# A helical minibinder against a cyanobacterial aspartyl protease

The starting design is a 70-residue minibinder that lays its first helix across the strands of an aspartyl protease from Cyanobacteriota, with its N-terminal end against a helical patch of the target.

Target sequence: MQSTTENLMGKVTTTLAIQNLIDQADAERGMIPIEQIRSVILENVLVDTGATTLCLPKDVIARLGLRILKQVVVETATGISEARIFQDAKISLCGREGTFECLELPEGKTPLLGVIPRSALGIEVDLKHQSLKVLPDGPTETYLTIL

Starting binder sequence: SRERRFRRQFPQRYLAGLAAAREARRDPEQREEAVAFIDAMKRALSRLAETPENVEEVRRFHEEVMRELQ

Computed backbone of the complex, before any changes:
Amino acid sequence: MQSTTENLMGKVTTTLAIQNLIDQADAERGMIPIEQIRSVILENVLVDTGATTLCLPKDVIARLGLRILKQVVVETATGISEARIFQDAKISLCGREGTFECLELPEGKTPLLGVIPRSALGIEVDLKHQSLKVLPDGPTETYLTIL
Amino acid sequence: SRERRFRRQFPQRYLAGLAAAREARRDPEQREEAVAFIDAMKRALSRLAETPENVEEVRRFHEEVMRELQ
């Protein structure tokens, strides 16, 4: 019988809502019904301090209908490969929202919330409670960390 | 206009509410925070809902999201 100790020992996950920004804008303008906005709710998104970007598996990107932005070269354990960067992913987490590029992962891979989107939303990892901590909004609308 | 703002905010807040409810179902310690968050979303949408149709959409949103907490 496995306990929840595995979750406590170094993995923080969250539930992330994502919508296609272009569809959202079209719906706001009345061009499509709001129920036609392409969107997903992803459970078990790993909040990875080692990843830089939002990373989504191929099938999720296709379901969202995101537009390709560019191709990049990546180094993997098996050599040099190509990966695609997509745009217009509007994410929502902890009552904050933002639009980010995302790196395509192979189908079935665990989605990752990297440091750029997490920091832009003002969200920190609380490893002790296996949770996310929202940094205060204080006198500003957003919290940005300058590195 | 209020209608345009409703169309912009309703899908976003609906998804955010669903996500919060599903996370709280997975982690019961978050239940109180999730309920407070969902109520805040409902209040924000209610301020924008000027037509009977939009008022009904906000009501259905709240019912569905609260059901997801189960």

Binder Arg4, Arg7 and Arg8 gather around target Glu28, the middle of helix 1 covers target Ile41, and the far end hydrogen-bonds to target Thr13 and Thr15. Helix 2 contributes Phe37. All structures and binding effects here are computed predictions, not experimental measurements. Each mutant is made from, and compared with, the best design so far, called the incumbent.

## The arginines around target Glu28

Arg4Gln replaces a binder arginine that forms a salt bridge with target Glu28 but also lies near the like charge of target Arg29. The mutant is expected to be a weaker binder, and it cannot be placed reliably on the target. The salt bridge may be worth more than relief from the repulsion.

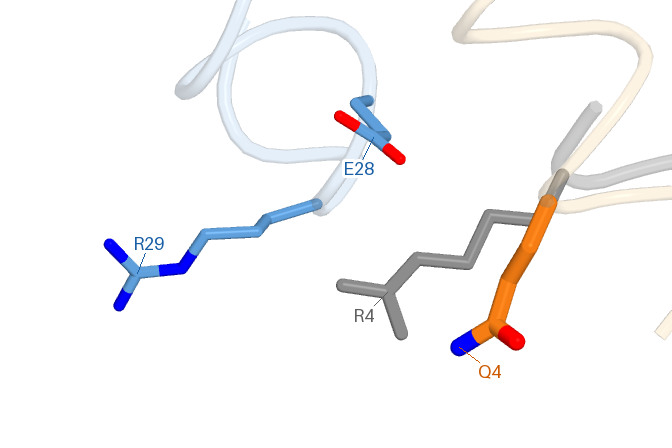
Arg4Gln beside target Glu28 and Arg29, with the old side chain gray, the new one orange and target residues blue. Throughout, dashed lines are the polar contacts of just the one model drawn; a bond that most other predictions lack is treated as absent in the text.

Arg7Tyr changes a side chain that rests on target Glu28 and hydrogen-bonds to the backbone of Ala27 and Ile32. A much weaker binder is expected, with no dependable binding geometry. Arginine can donate hydrogen bonds to several carbonyls at once, which a tyrosine hydroxyl probably cannot reproduce.

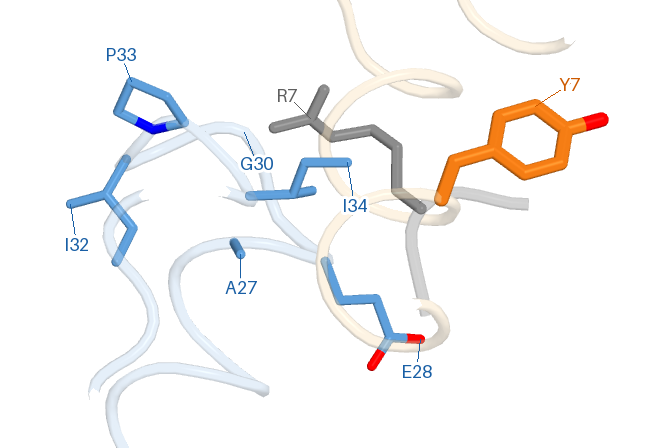
Arg7Tyr laid onto the earlier design's pose, with target Ala27, Glu28, Ile32 and Ile34.

## Helix 1 across the target's strands

Gln12Asn shortens the binder residue that hydrogen-bonds to target Lys90 and Glu97. This mutant is expected to bind much more weakly, and its placement is uncertain. Since the amide is retained, the likely problem is reach.

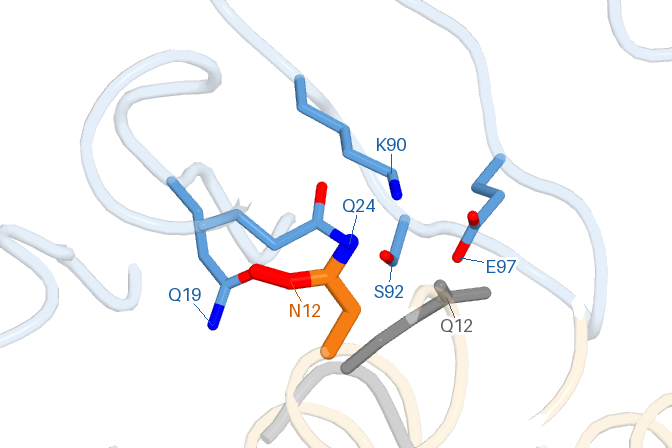
Gln12Asn with target Gln19, Lys90, Ser92 and Glu97.

Arg8Leu and Arg22Asn come together, removing a salt bridge to target Glu28 and a contact with target Ile41, respectively. The pair is expected to make a much weaker binder. No clear bound arrangement emerges, and the loss cannot be assigned to either mutation.

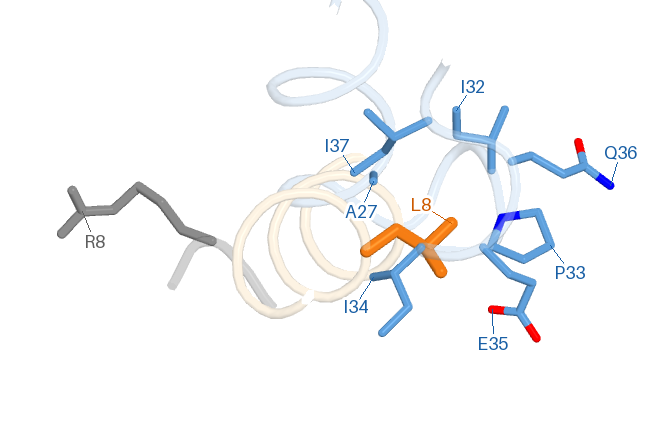
Arg8Leu laid onto the earlier design's pose, with target Ala27, Ile32, Ile34 and Ile37.

The next mutant combines Phe10Tyr, at a ring lying against target Ile34, with Gln12Phe, which gives up the hydrogen bonds to target Lys90 and Glu97. It is expected to be a much stronger binder and becomes the incumbent. Tyr10 only grazes Ile34, whereas Phe12 settles among target Gln19, Lys90, Ile91, Ser92 and Glu97. Nearby, binder Leu15 trades target Gln19 for Ala17, and binder Ala19 gains Ala17 and Ile41. Long polar side chains offer aliphatic stretches for a ring to lie on, so Phe12 is a plausible source of the gain, although neither mutation is tested alone.

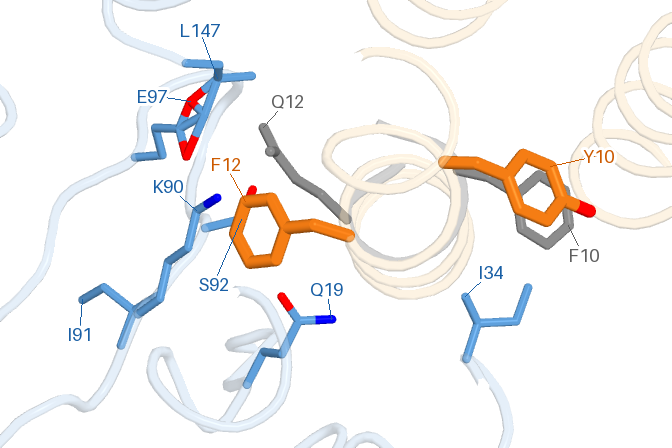
Gln12Phe and Phe10Tyr with target Gln19, Ile34, Lys90, Ile91, Ser92 and Glu97.

Arg22Trp puts an indole where the binder's arginine leans on target Ile41. The expectation is a weaker binder. Trp22 keeps Ile41 and reaches target Glu43, but binder Ala19 loses its contact with Ile41. The bulky ring may disturb neighbouring packing, and it also removes a positive charge near an acidic residue.

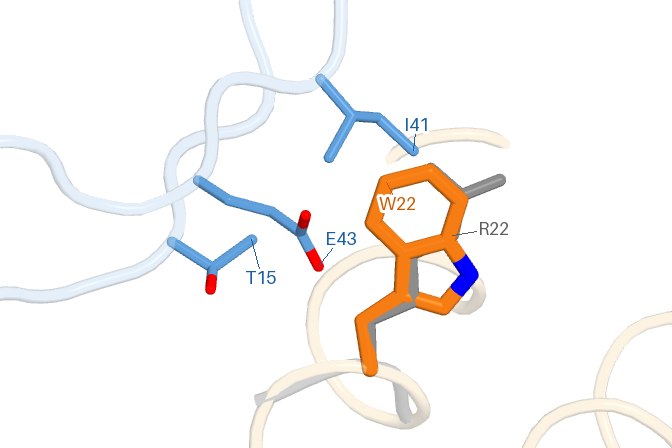
Arg22Trp with target Thr15, Ile41 and Glu43.

Leu15Ala trims a binder leucine seated among target Ala17, Ser39 and Ile41. The result is expected to be a much weaker binder, without a well-defined position on the target. A methyl group probably leaves a gap in the middle of the interface.

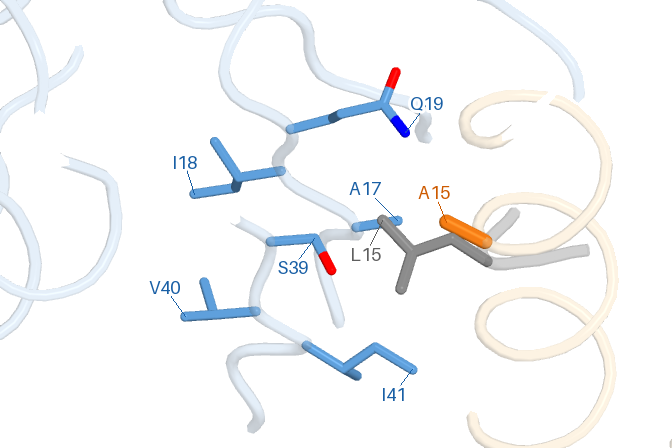
Leu15Ala laid onto the earlier design's pose, with target Ala17, Ser39 and Ile41.

## The loop after helix 1

Asp27Arg reverses the charge of a binder loop residue that has no lasting contact with the target. This mutant is expected to be a stronger binder and takes over as the incumbent, keeping Tyr10 and Phe12. Arg27 hydrogen-bonds to the backbone of target Gln130 and lies against Ser131. Its length and donor groups seem to let it reach a carbonyl that aspartate cannot use.

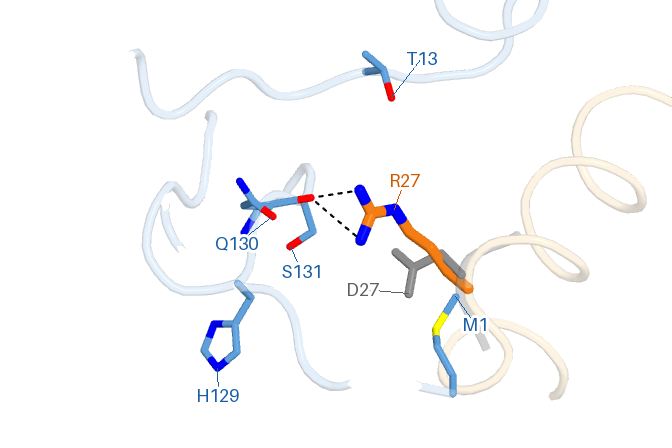
Asp27Arg with target Thr13, His129, Gln130 and Ser131.

## The central patch and neighbouring helix 2

Pro11Phe is paired with Leu15Ala. In the incumbent, Pro11 sits against target Ile34 and Ile37, while Leu15 touches target Ala17, Ile18, Ser39 and Ile41. A much weaker binder is expected, and the complex is poorly defined. Leu15Ala has already been costly alone, so this says little about phenylalanine at position 11.

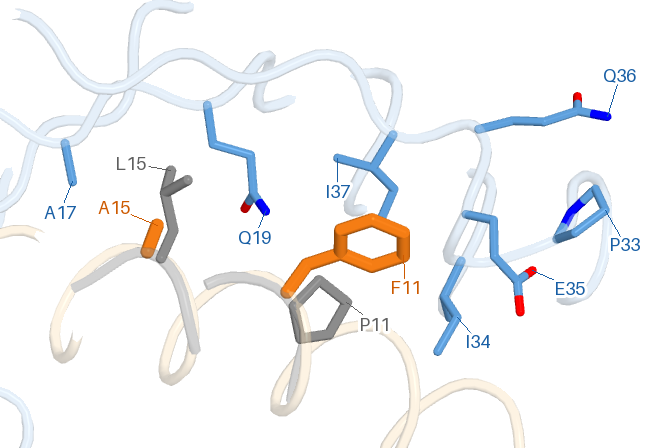
Leu15Ala and Pro11Phe laid onto the earlier design's pose, with target Ala17, Gln19, Ile34 and Ile37.

Leu15Lys offers the same target patch around Ala17 and Ile41 a long, charged side chain. It too is expected to be a much weaker binder, with no trustworthy placement. Burying a charge is expensive, and together with the alanine result this suggests that the site needs nonpolar bulk.

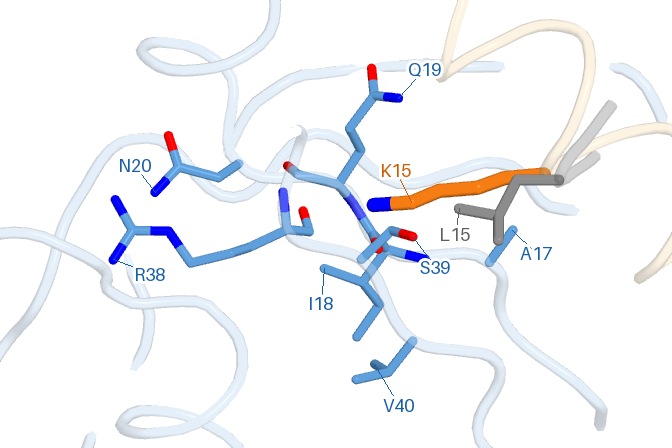
Leu15Lys laid onto the earlier design's pose, with target Ala17, Ile18, Gln19 and Ser39.

Phe12Trp enlarges the ring beside target Lys90 and Glu97, while Arg27Asn shortens the residue reaching target Gln130 and Ser131. Together they are expected to give a weaker binder. Trp12 retains the phenylalanine's partners, adds target Ala17 and hydrogen-bonds to Glu97, but Asn27 makes no persistent contact. Losing the loop's hold could explain the decline, though the larger ring may contribute.

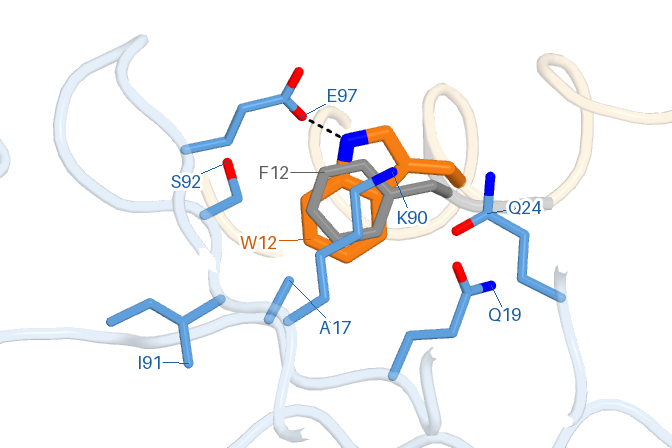
Phe12Trp with target Ala17, Gln19, Lys90, Ile91, Ser92 and Glu97.

Met41Arg in binder helix 2 and Val58Ala in helix 3 change residues that do not steadily touch the target. The mutant is expected to be a much weaker binder. Arg41 gains a hydrogen bond to the backbone of target Gly95, so the contacts do not explain the result. One or both mutations may disturb the binder's own packing.

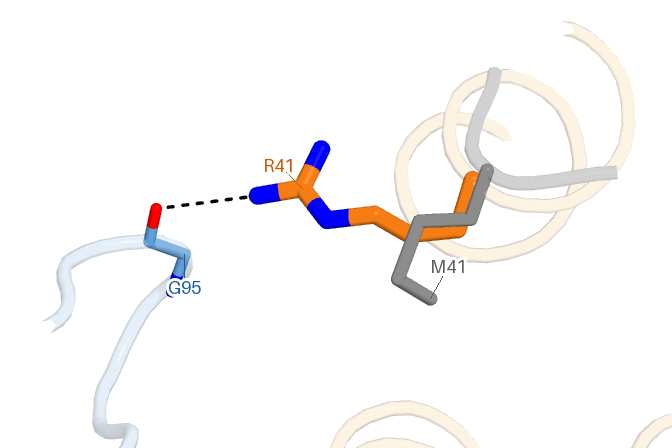
Met41Arg with target Gly95.

Ala16Tyr enlarges a binder residue that just brushes target Ala17 and Ser92. Much weaker binding is expected, and no convincing docked arrangement is found. The alanine's light contact may reflect a narrow gap with no room for a ring.

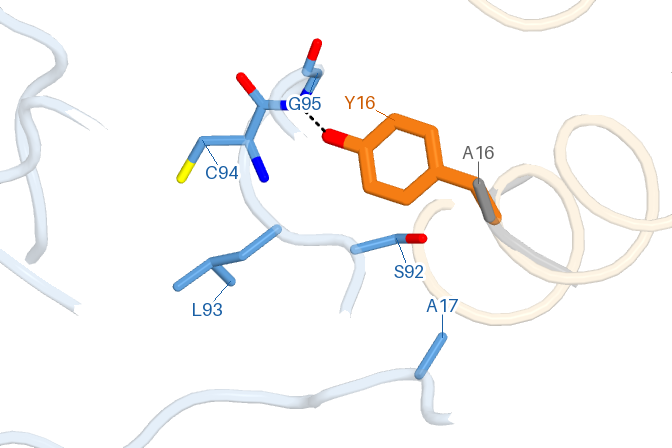
Ala16Tyr with target Ala17, Ser92, Leu93, Cys94 and Gly95.

Phe12Trp returns at the site beside target Lys90 and Glu97, now with Phe37Tyr, at the binder ring resting on target Gly95. This combination is expected to be a much weaker binder. Trp12 makes the same contacts as before, and Tyr37 stays on Gly95. Binder Arg13 gains a salt bridge to Glu97, while binder Arg7 loses its hydrogen bond to target Ala27. These shifts hardly account for so large a drop. The new hydroxyl may be poorly accommodated, but its effect cannot be separated from the tryptophan's.

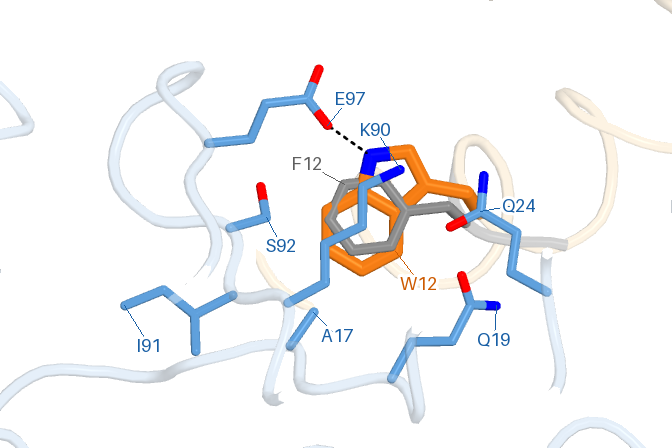
Phe12Trp with target Ala17, Gln19, Gln24, Lys90, Ser92 and Glu97.

## The flanks of helix 1

Arg22Pro replaces the binder arginine lying on target Ile41. The mutant is expected to be a much weaker binder, and how it would sit is unclear. Proline lacks the backbone NH needed this far into a helix, so it probably distorts the helix as well as removing the long side chain.

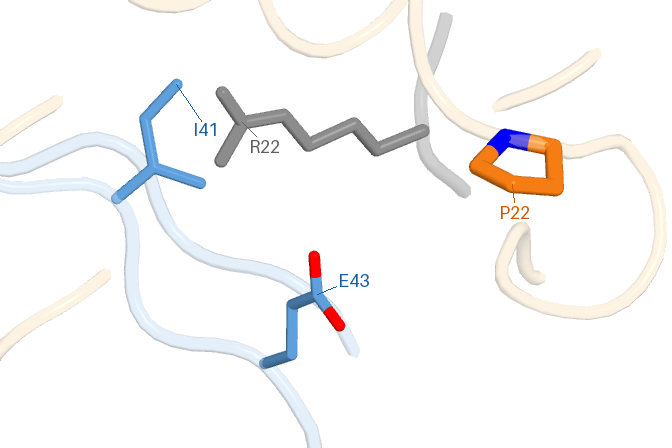
Arg22Pro laid onto the earlier design's pose, with target Ile41 and Glu43.

Arg8Gly removes a binder side chain that touches target Gln24 and forms a salt bridge with Glu28. A stronger binder is expected, and this mutant becomes the incumbent. Gly8 makes only glancing contact with those residues, which does not explain the gain. Perhaps it eases crowding among the binder's arginines. The salt bridge appears dispensable, so the earlier loss with Arg8Leu and Arg22Asn more likely reflects the leucine itself or the change at position 22.

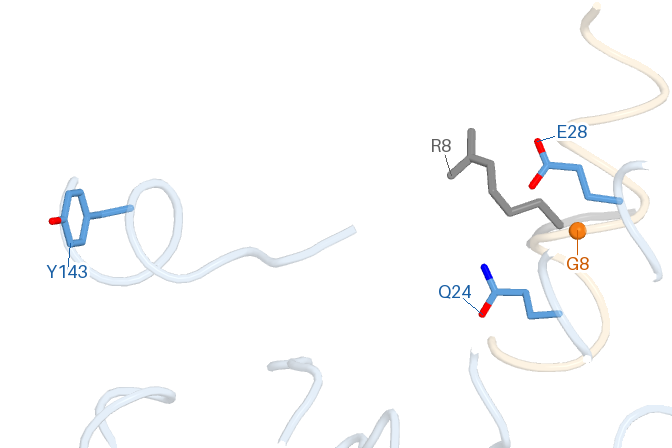
Arg8Gly with target Gln24, Glu28 and Tyr143.

## The whole interface

The best design overall carries Arg8Gly, Phe10Tyr, Gln12Phe and Asp27Arg. It is expected to be a much stronger binder than the start, and its interface is predicted with confidence.

Final binder sequence: SRERRFRGQYPFRYLAGLAAAREARRRPEQREEAVAFIDAMKRALSRLAETPENVEEVRRFHEEVMRELQ

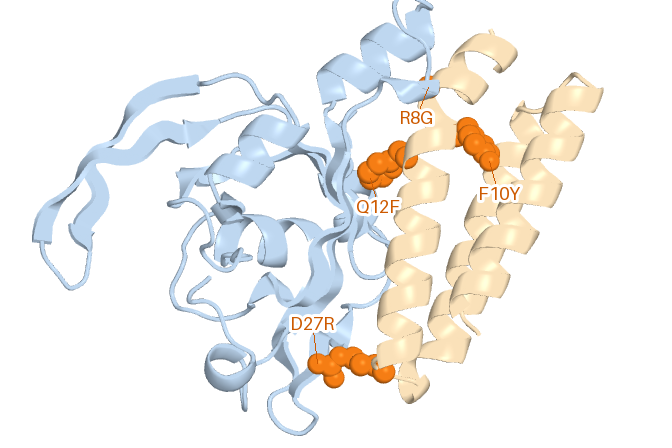
The final complex, with the target pale blue, the binder pale orange and side chains that differ from the start as orange spheres.

The predictions favor an unbroken helix with a nonpolar centre. Binder Phe12, introduced alongside Tyr10, covers the surface around target Lys90 and Glu97, and binder Leu15 fills the patch between target Ala17 and Ile41. Binder Leu18, Ala19 and Arg22 also cover Ile41, while Pro11 meets target Ile34 and Ile37, and Phe37 rests on target Gly95.

At the ends they favor long polar side chains: binder Arg4 beside target Glu28, Arg7 at the backbone of target Ala27, and Arg27 at the backbone of target Thr13 and Gln130. Binder Glu23 and Arg26 hydrogen-bond to target Thr15 and Thr13, although neither is varied. At binder position 8, glycine is preferred to arginine.

They disfavor a small or charged residue at binder position 15, a short amide at 12, a large ring at 16, and tryptophan or proline at 22. Extra contacts alone are a poor guide, since the mutants carrying Trp12, Trp22 or Arg41 all gain some and are still expected to be weaker binders.